User: A glutamate sits on a helix of this target, near a strand and loop rich in hydrophobic residues. The protein is a Rha family transcriptional regulator from Campylobacter sp., possibly just one domain, and the binder is a nanobody.

Target: MSKFIVEYDGTPSVSHTIIAQNTDNEVSSVKRLIDNHLSDFEEFGVLGFEIVKPLNTELGGRPSKIYYLNKPQATLLLA

Starting nanobody: DVQLVESGGGSVQAGGSLRLSCAASGKTDSLYLLGWFRQAPGKEREGVAAGTTISGRTYYADSVKGRFTVSLDNAENTVYLQMNSLKPEDTALYYCAANQRGSRNVLAPKNYDYWGQGTQVTVSS

Backbone model:
């Protein structure tokens, strides 16, 4: 069983953070690529993502988005 | 916080049409999913139609495909449900719903965090 694949809303998925780690890329760079091409990723299904609040919101930290990509969406990101 | 207000419900004869509106207010910038759900007496709430704010893709329950159209007006933070060729089986309390997170099952009520109070649609034979 791959330790990188998780179930997200019933679909095998991989987070963009794991993809960044395993391709030796910055997480912010991978997220920006997804953010700039959202409609292309939606062609392969509704986007999976969660909003994660920063621990110290009193200091003005912004919520972050973690994308969970299905197989065709992950393939698009890696191409 | 997000607030949703439905309007446009009413009574029509079978074969008629109605258009529902849902105005969203509050922190609407982060909404990803907007959808319509319905609940008839004694039945579970079920998904009717939904759309995404990114590409405007729409999704429909099989029972309403070809008769209902969901549309989103992001500039006015409003979602519409055009209901044509109405049947007595469409009688229900119709709810607008919204969500900030992504979900692959857009017609499942458990995936929506914000809900309106509902507007009644009654279709007589």
């Amino acid at each position: 069983m791959s330790k990188f694949i998780v179930e997200y809303d019933g679909t095998p998925s991989v987070s963009h953070t794991i993809i960044a780690q395993n391709t030796d890329n910055e997480v912010s760079s991978v997220k920006r690529l997804i953010d700039n091409h959202l409609s292309d990723f939606e062609e392969f299904g509704v986007l999976g993502f969660e909003i994660v609040k920063p621990l110290n919101t009193e200091l003005g930290g912004r919520p972050s988005k973690i994308y969970y990509l299905n197989k065709p969406q992950a393939t698009l990101l890696l191409a | 916080d997000v607030q949703l207000v439905e309007s446009g419900g009413g009574s029509v004869q079978a074969g008629g049409s109605l258009r529902l509106s849902c105005a969203a207010s509050g922190k609407t910038d982060s909404l990803y999913l907007l959808g319509w759900f319905r609940q008839a007496p004694g039945k579970e709430r079920e998904g009717v139609a939904a759309g995404t704010t990114i590409s405007g893709r729409t999704y429909y329950a099989d029972s309403v495909k070809g008769r209902f159209t969901v549309s989103l007006d992001n500039a006015e933070n409003t979602v519409y449900l055009q209901m044509n060729s109405l049947k007595p089986e469409d009688t229900a309390l119709y709810y607008c719903a919204a969500n900030q997170r992504g979900s692959r099952n857009v017609l499942a009520p458990k995936n929506y965090d914000y809900w309106g109070q509902g507007t009644q649609v009654t279709v007589s034979s």

How should I read the results?

Advisor: Every structure and outcome here comes from a structural model, so it is plausible but unverified. Numbering runs sequentially along each chain, not by an antibody scheme. All changes are in the binder, and each design is compared with the template, the best design so far. The first template has no reliable pose on the target.

User: Is Y32K in CDR1 with Y59F in CDR2 an upgrade for binding?

Advisor: No, it's a predicted downgrade. One tyrosine becomes a flexible cation and the other loses its hydroxyl. Neither design docks convincingly, so contacts can't explain the difference.

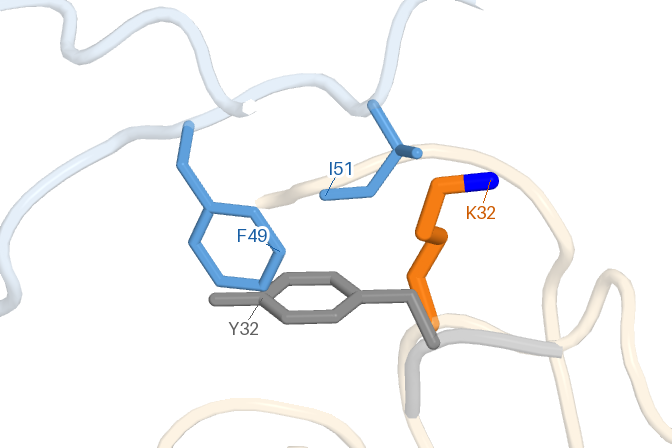
Y32K near target F49 and I51, with the old binder laid onto the new pose; close-ups show old side chains gray, new ones orange and target residues blue. Throughout, dashed lines are the polar contacts of just the one model drawn; the discussion ignores those that don't recur across predictions.

User: How would you tag T52I in CDR2 with R104F in CDR3: better, worse or tie?

Advisor: Worse, by prediction. Both swap polar side chains for hydrophobic ones, but there is still no dependable pose to interpret. The starting design remains the template.

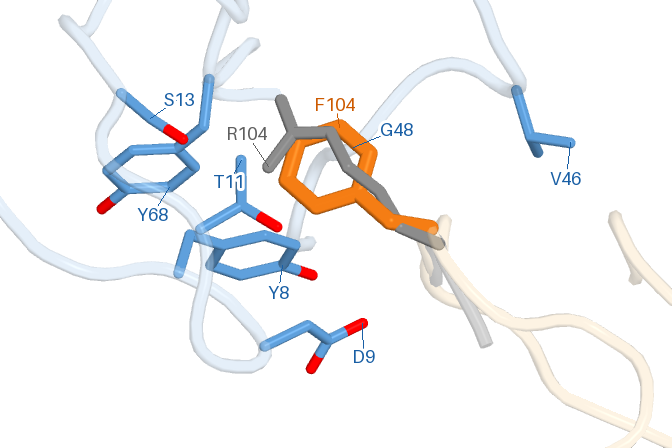
R104F with target Y8, D9, T11 and V46.

User: Do S103W and R104Y, both in CDR3, strengthen or weaken the complex?

Advisor: They are predicted to strengthen it, and both enter the template. A defined pose appears, with W103 against target Y8 and D9. Y104 lies on target Y8, D9, T11, V46 and G48 and hydrogen-bonds to S13 and the Y68 backbone, while its own backbone bonds to D9. Broad rings probably suit this patch of small and partly hydrophobic residues, though the credit is shared.

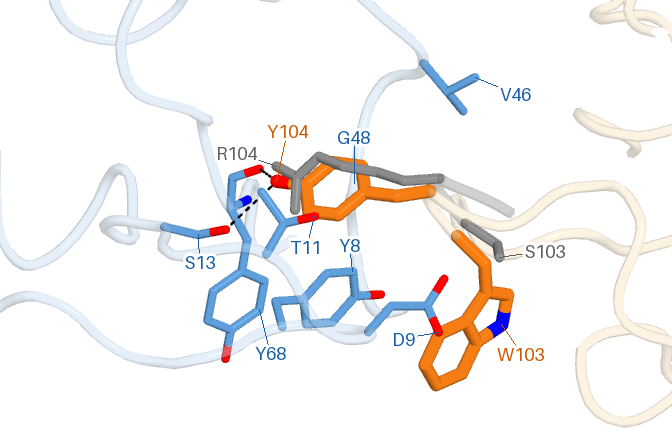
S103W and R104Y with target Y8, D9, T11, S13, V46 and Y68.

User: Is I54Y in CDR2 with N111S in CDR3 an upgrade?

Advisor: No, it's a large predicted downgrade. In the template, I54 rests on the target helix at L38 and E42, and N111 hydrogen-bonds to target D9. The new design has no trustworthy pose. Tyrosine may be too bulky, or serine too short.

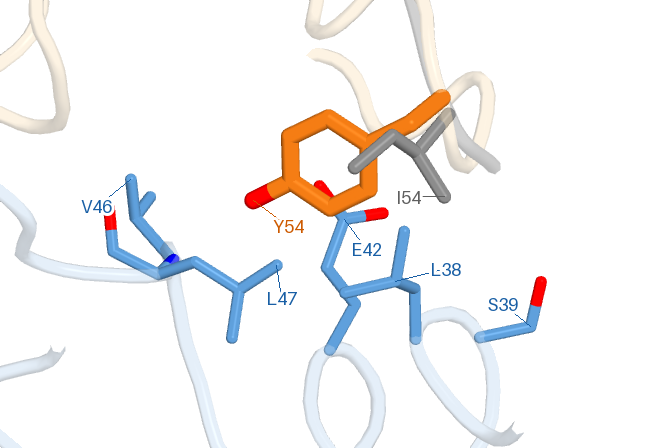
I54Y, overlaid on the earlier pose, with target L38, S39 and E42.

User: What tag goes to R57N in CDR2 with Q100K in CDR3?

Advisor: Better, the model says, so both carry forward. N57 keeps arginine's hydrogen bond to the target E42 backbone but gives up its packing on E42 and E43, while binder S55 now settles against E42. K100, like the glutamine, only grazes target F49 and I51. The shorter residue at 57 may let CDR2 sit closer, but neither change is isolated.

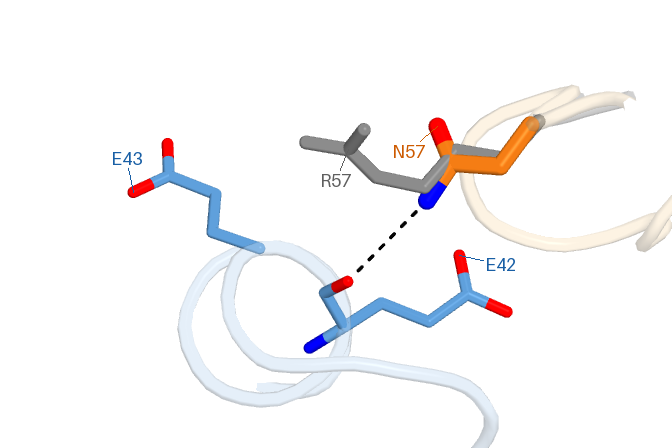
R57N with target E42 and E43.

User: What do N99T and Y104F in CDR3 do to the complex?

Advisor: They strengthen it greatly in the prediction, and both are kept. Position 99 makes no lasting target contact either way. F104 loses the hydroxyl's bonds to target S13 and Y68 but still covers Y8, T11, V46 and G48 and keeps its backbone bond to D9. Binder N105 gains packing on D9 and hydrogen bonds to its side chain and backbone. The ring seems to matter more than the hydroxyl, although T99 could help by shaping the loop.

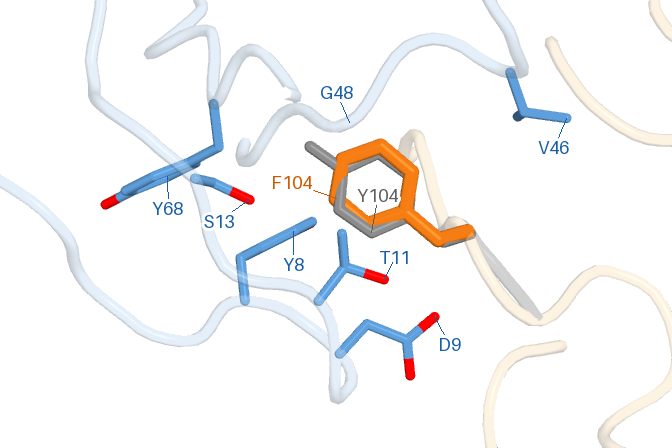
Y104F with target Y8, T11, S13, V46 and Y68.

User: Is L33Y in CDR1 with Y59F an upgrade?

Advisor: No, a steep downgrade is predicted. Template L33 brushes target V46 and Y59 packs against it, but the new design lacks a reliable pose. A ring at 33 may crowd the loops, or the hydroxyl at 59 may matter, since Y59F was also in an earlier unfavorable pair.

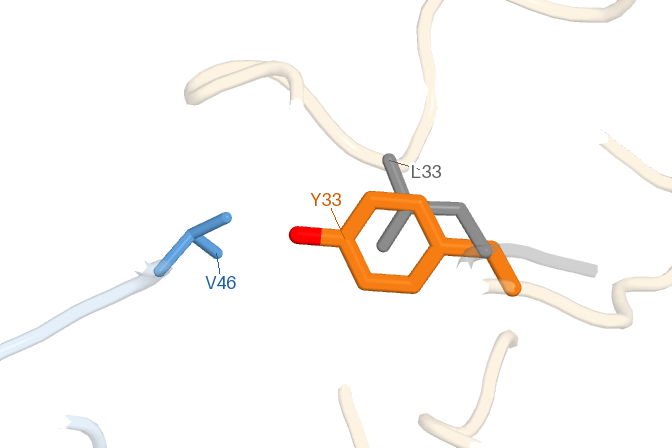
L33Y with target V46.

User: Better, worse or tie for G102M with F104Y in CDR3?

Advisor: Far worse, as modelled, with no convincing pose. Template G102 uses its backbone to hydrogen-bond with target Y8 and the F49 backbone, a close approach that a side chain could obstruct. Tyrosine at 104 docked well enough earlier, so methionine is the likelier cause.

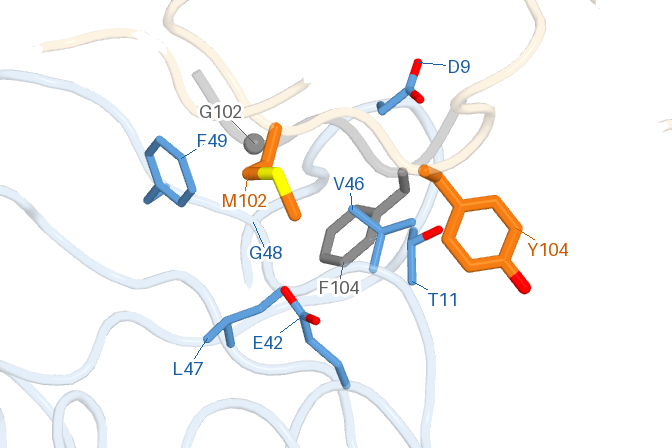
G102M and F104Y with target D9, T11, V46, G48 and F49.

User: Do F104Q and N105T strengthen or weaken it?

Advisor: They are expected to weaken it sharply. Q104 gains a hydrogen bond to the target V46 backbone, but of the ring's packing partners it keeps only T11. T105 still holds target D9, minus the bond to that residue's backbone, and binder N111 lets go of D9. One new polar bond apparently can't make up for those losses.

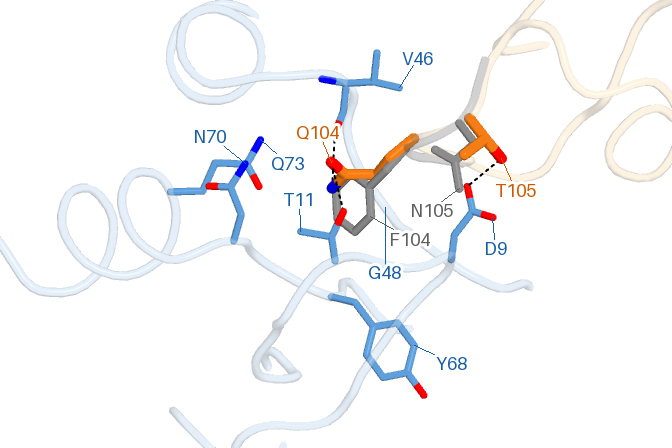
F104Q and N105T with target D9, T11, V46 and G48.

User: Is F104N with N111L an upgrade?

Advisor: No, it's a major downgrade in the model, and the pose becomes uncertain. Asparagine is probably too small and polar to cover the patch under F104, and leucine can't make N111's hydrogen bond to target D9.

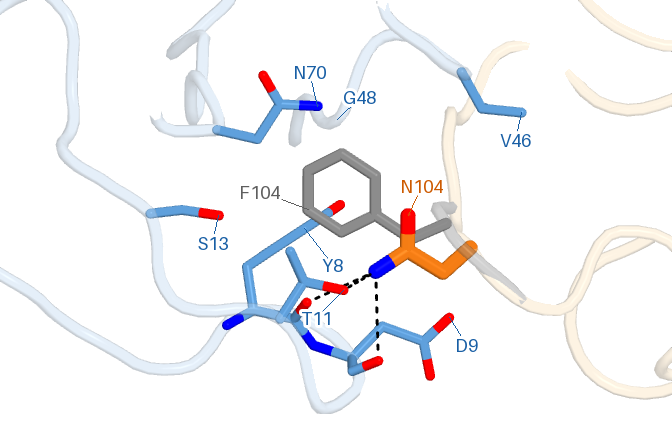
F104N with target Y8, D9, T11, V46 and G48.

User: How do you tag S55V in CDR2 with F104H?

Advisor: Far worse, by prediction. V55 packs on target S39 and E42 but lacks serine's side-chain bond to E42. H104 hydrogen-bonds to target T11 and the backbones of Y8 and G48, yet stops packing on Y8 and V46. Binder W103 also leaves Y8, and N105 loses bonds to D9. Polarity seems to suit 55 and a nonpolar ring 104, though the effects can't be separated.

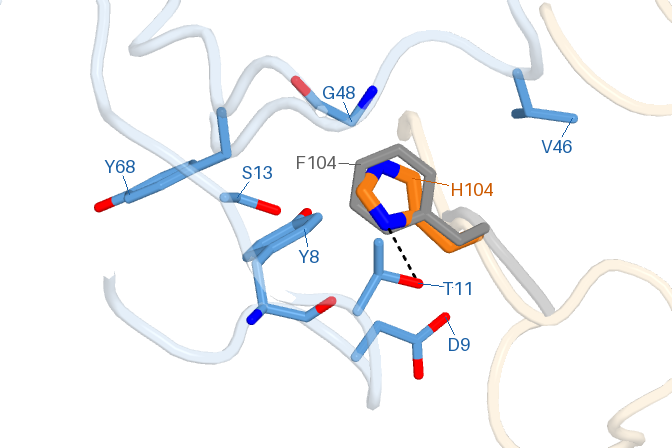
F104H with target Y8, T11, V46 and G48.

User: Do T52V in CDR2 and R101K in CDR3 strengthen or weaken the complex?

Advisor: They weaken it considerably in the model. Valine matches threonine's shape but has no hydroxyl to bond with target E42, and it only skims E42 and V46. K101 loses arginine's salt bridge to target E50 and just brushes F49. Binder Y32, S55 and N105 shed contacts too, suggesting that the whole interface loosens.

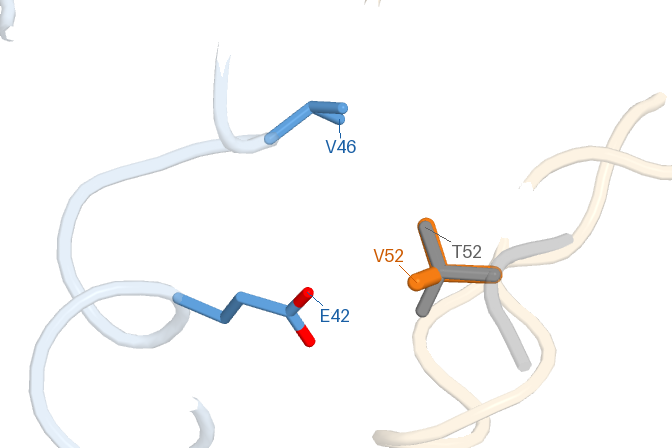
T52V with target E42 and V46.

User: Is Y32R with T52I an upgrade?

Advisor: No, it's a large predicted downgrade, without a dependable pose. Template Y32 packs on target E42, V46, L47 and F49 and hydrogen-bonds to E42 and the L47 backbone. Arginine could pair with the glutamate but probably fits the hydrophobic residues poorly. Isoleucine again removes the hydroxyl at 52.

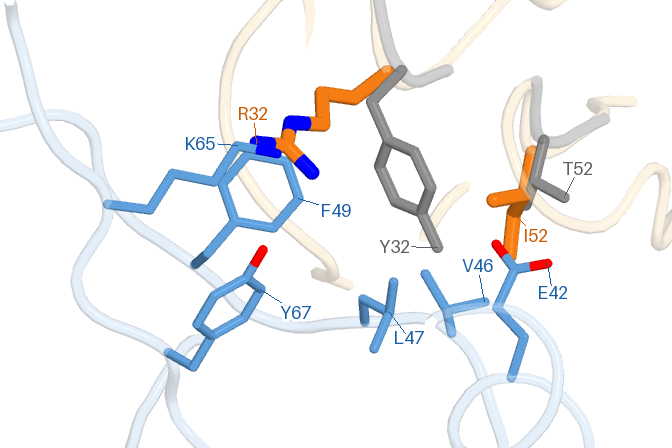
Y32R and T52I, overlaid on the earlier pose, with target E42, V46, L47 and F49.

User: Which tag fits K100Q with W103S, both returns to the starting residue?

Advisor: Worse, according to the model. Position 100 stays in marginal contact with target F49 and I51. S103 gains a backbone-to-backbone bond with target L47 but gives up tryptophan's packing on Y8 and D9, and binder Y59 slips off V46. The missing ring is the likelier cause.

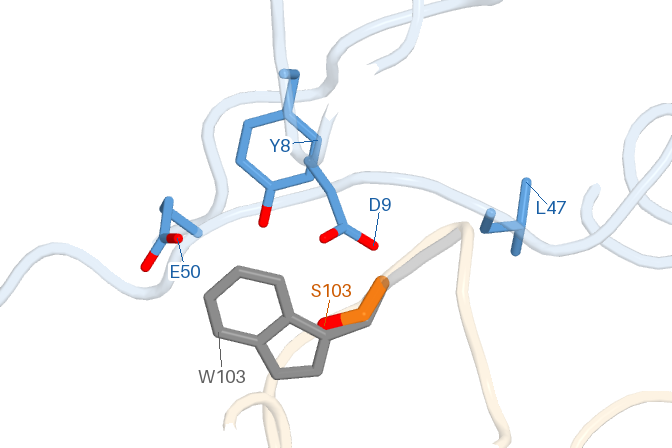
W103S with target Y8, D9, L47 and E50.

User: What do R101V and A108P in CDR3 do to the complex?

Advisor: They are predicted to strengthen it, and both join the template. V101 gives up the salt bridge to target E50 and only lightly touches Y8, F49 and E50. Binder N111 loses its bond to D9, but F104 extends its packing to target S13 and L47. Position 108 has no steady contact before or after, so proline may help by stiffening the loop. The salt bridge appears dispensable.

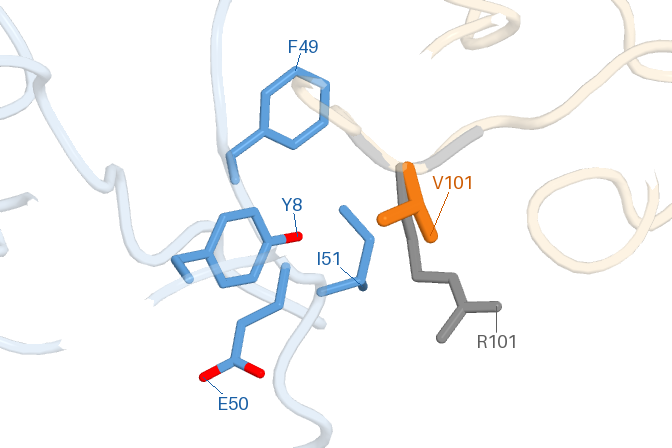
R101V with target Y8, F49 and E50.

User: Is L33A with S55D an upgrade?

Advisor: No, it's a severe predicted downgrade, with no reliable pose. Template S55 hydrogen-bonds to target E42 through both backbone and side chain, and aspartate would probably repel that glutamate. L33 only grazes target V46, but shrinking it could remove support for the loops.

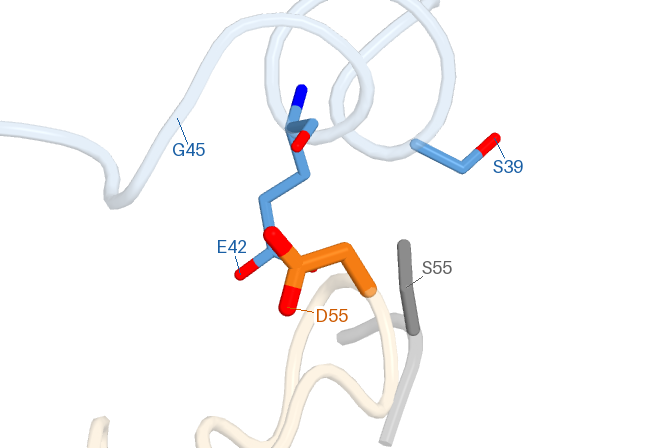
S55D, overlaid on the earlier pose, with target S39, E42 and G45.

User: Better, worse or tie for I54E with G102V?

Advisor: Far worse in the prediction, and docking becomes uncertain. I54 lay against target L38, S39 and E42, where glutamate brings a like charge and less hydrophobic surface. Valine at 102 may block the backbone pairing with target F49, as methionine may have done.

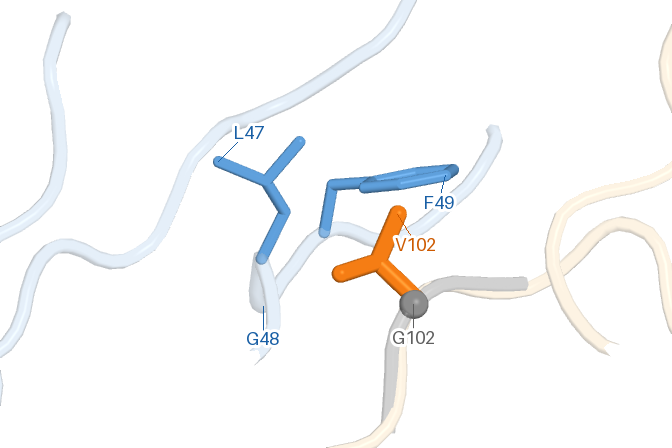
G102V, overlaid on the earlier pose, with target L47, G48 and F49.

User: Do V101G and N111K strengthen or weaken the complex?

Advisor: They are predicted to weaken it. K111 forms a salt bridge with target D9, which asparagine was only brushing, and G101 keeps just a slight touch on F49. Binder N105 loses a bond to D9, and F104 withdraws from target S13 and L47. Glycine may loosen the loop, or lysine may compete with N105.

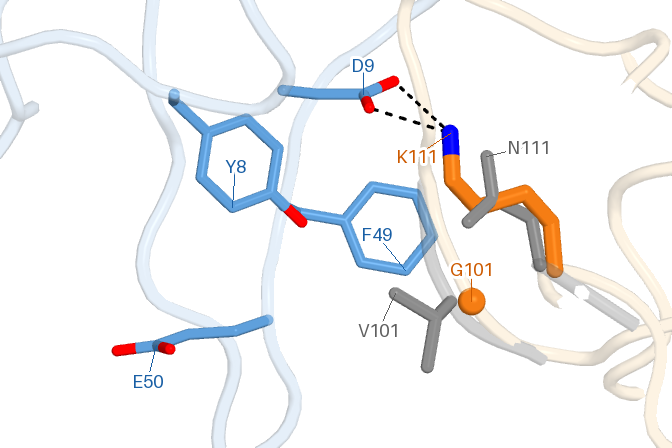
V101G and N111K with target Y8, D9, F49 and E50.

User: Which design comes out best overall?

Advisor: The template carrying R57N, N99T, Q100K, R101V, S103W, R104F and A108P. It is predicted to bind far better than the start, with a confidently modelled interface.

Final nanobody: DVQLVESGGGSVQAGGSLRLSCAASGKTDSLYLLGWFRQAPGKEREGVAAGTTISGNTYYADSVKGRFTVSLDNAENTVYLQMNSLKPEDTALYYCAATKVGWFNVLPPKNYDYWGQGTQVTVSS

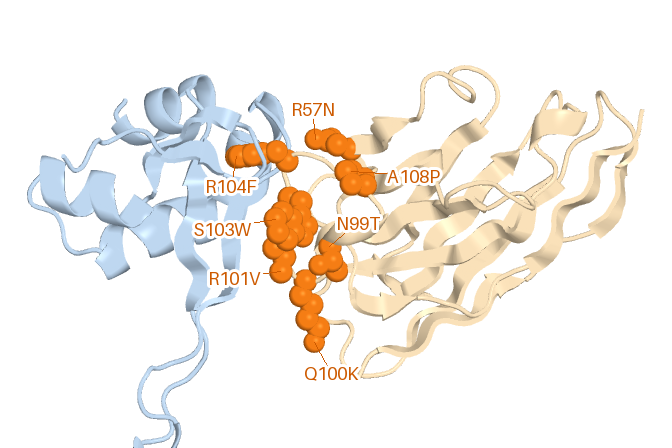
The final complex, with the target pale blue, the binder pale orange and side chains that differ from the start as orange spheres.

User: What does this target want from a binder?

Advisor: The predictions favor two anchors. Around target E42, they favor neutral hydrogen-bond donors at binder Y32, T52, S55 and N57. Y32 also covers target V46, L47 and F49, hydrophobic I54 lies against the helix at L38, and Y59 and V106 pack on V46.

Around target Y8 and D9, they favor glycine at binder 102 for close backbone pairing with F49, a large ring at 103, phenylalanine at 104 across the T11 and V46 patch, and asparagine at 105 to hold D9.

They disfavor acids near E42, loss of the hydroxyls at 52 and 55, side chains at 102, and smaller polar residues at 104. Salt bridges to target E50 or D9 appear not to be worth any lost packing. Because the changes came in pairs, each single-position preference remains an inference.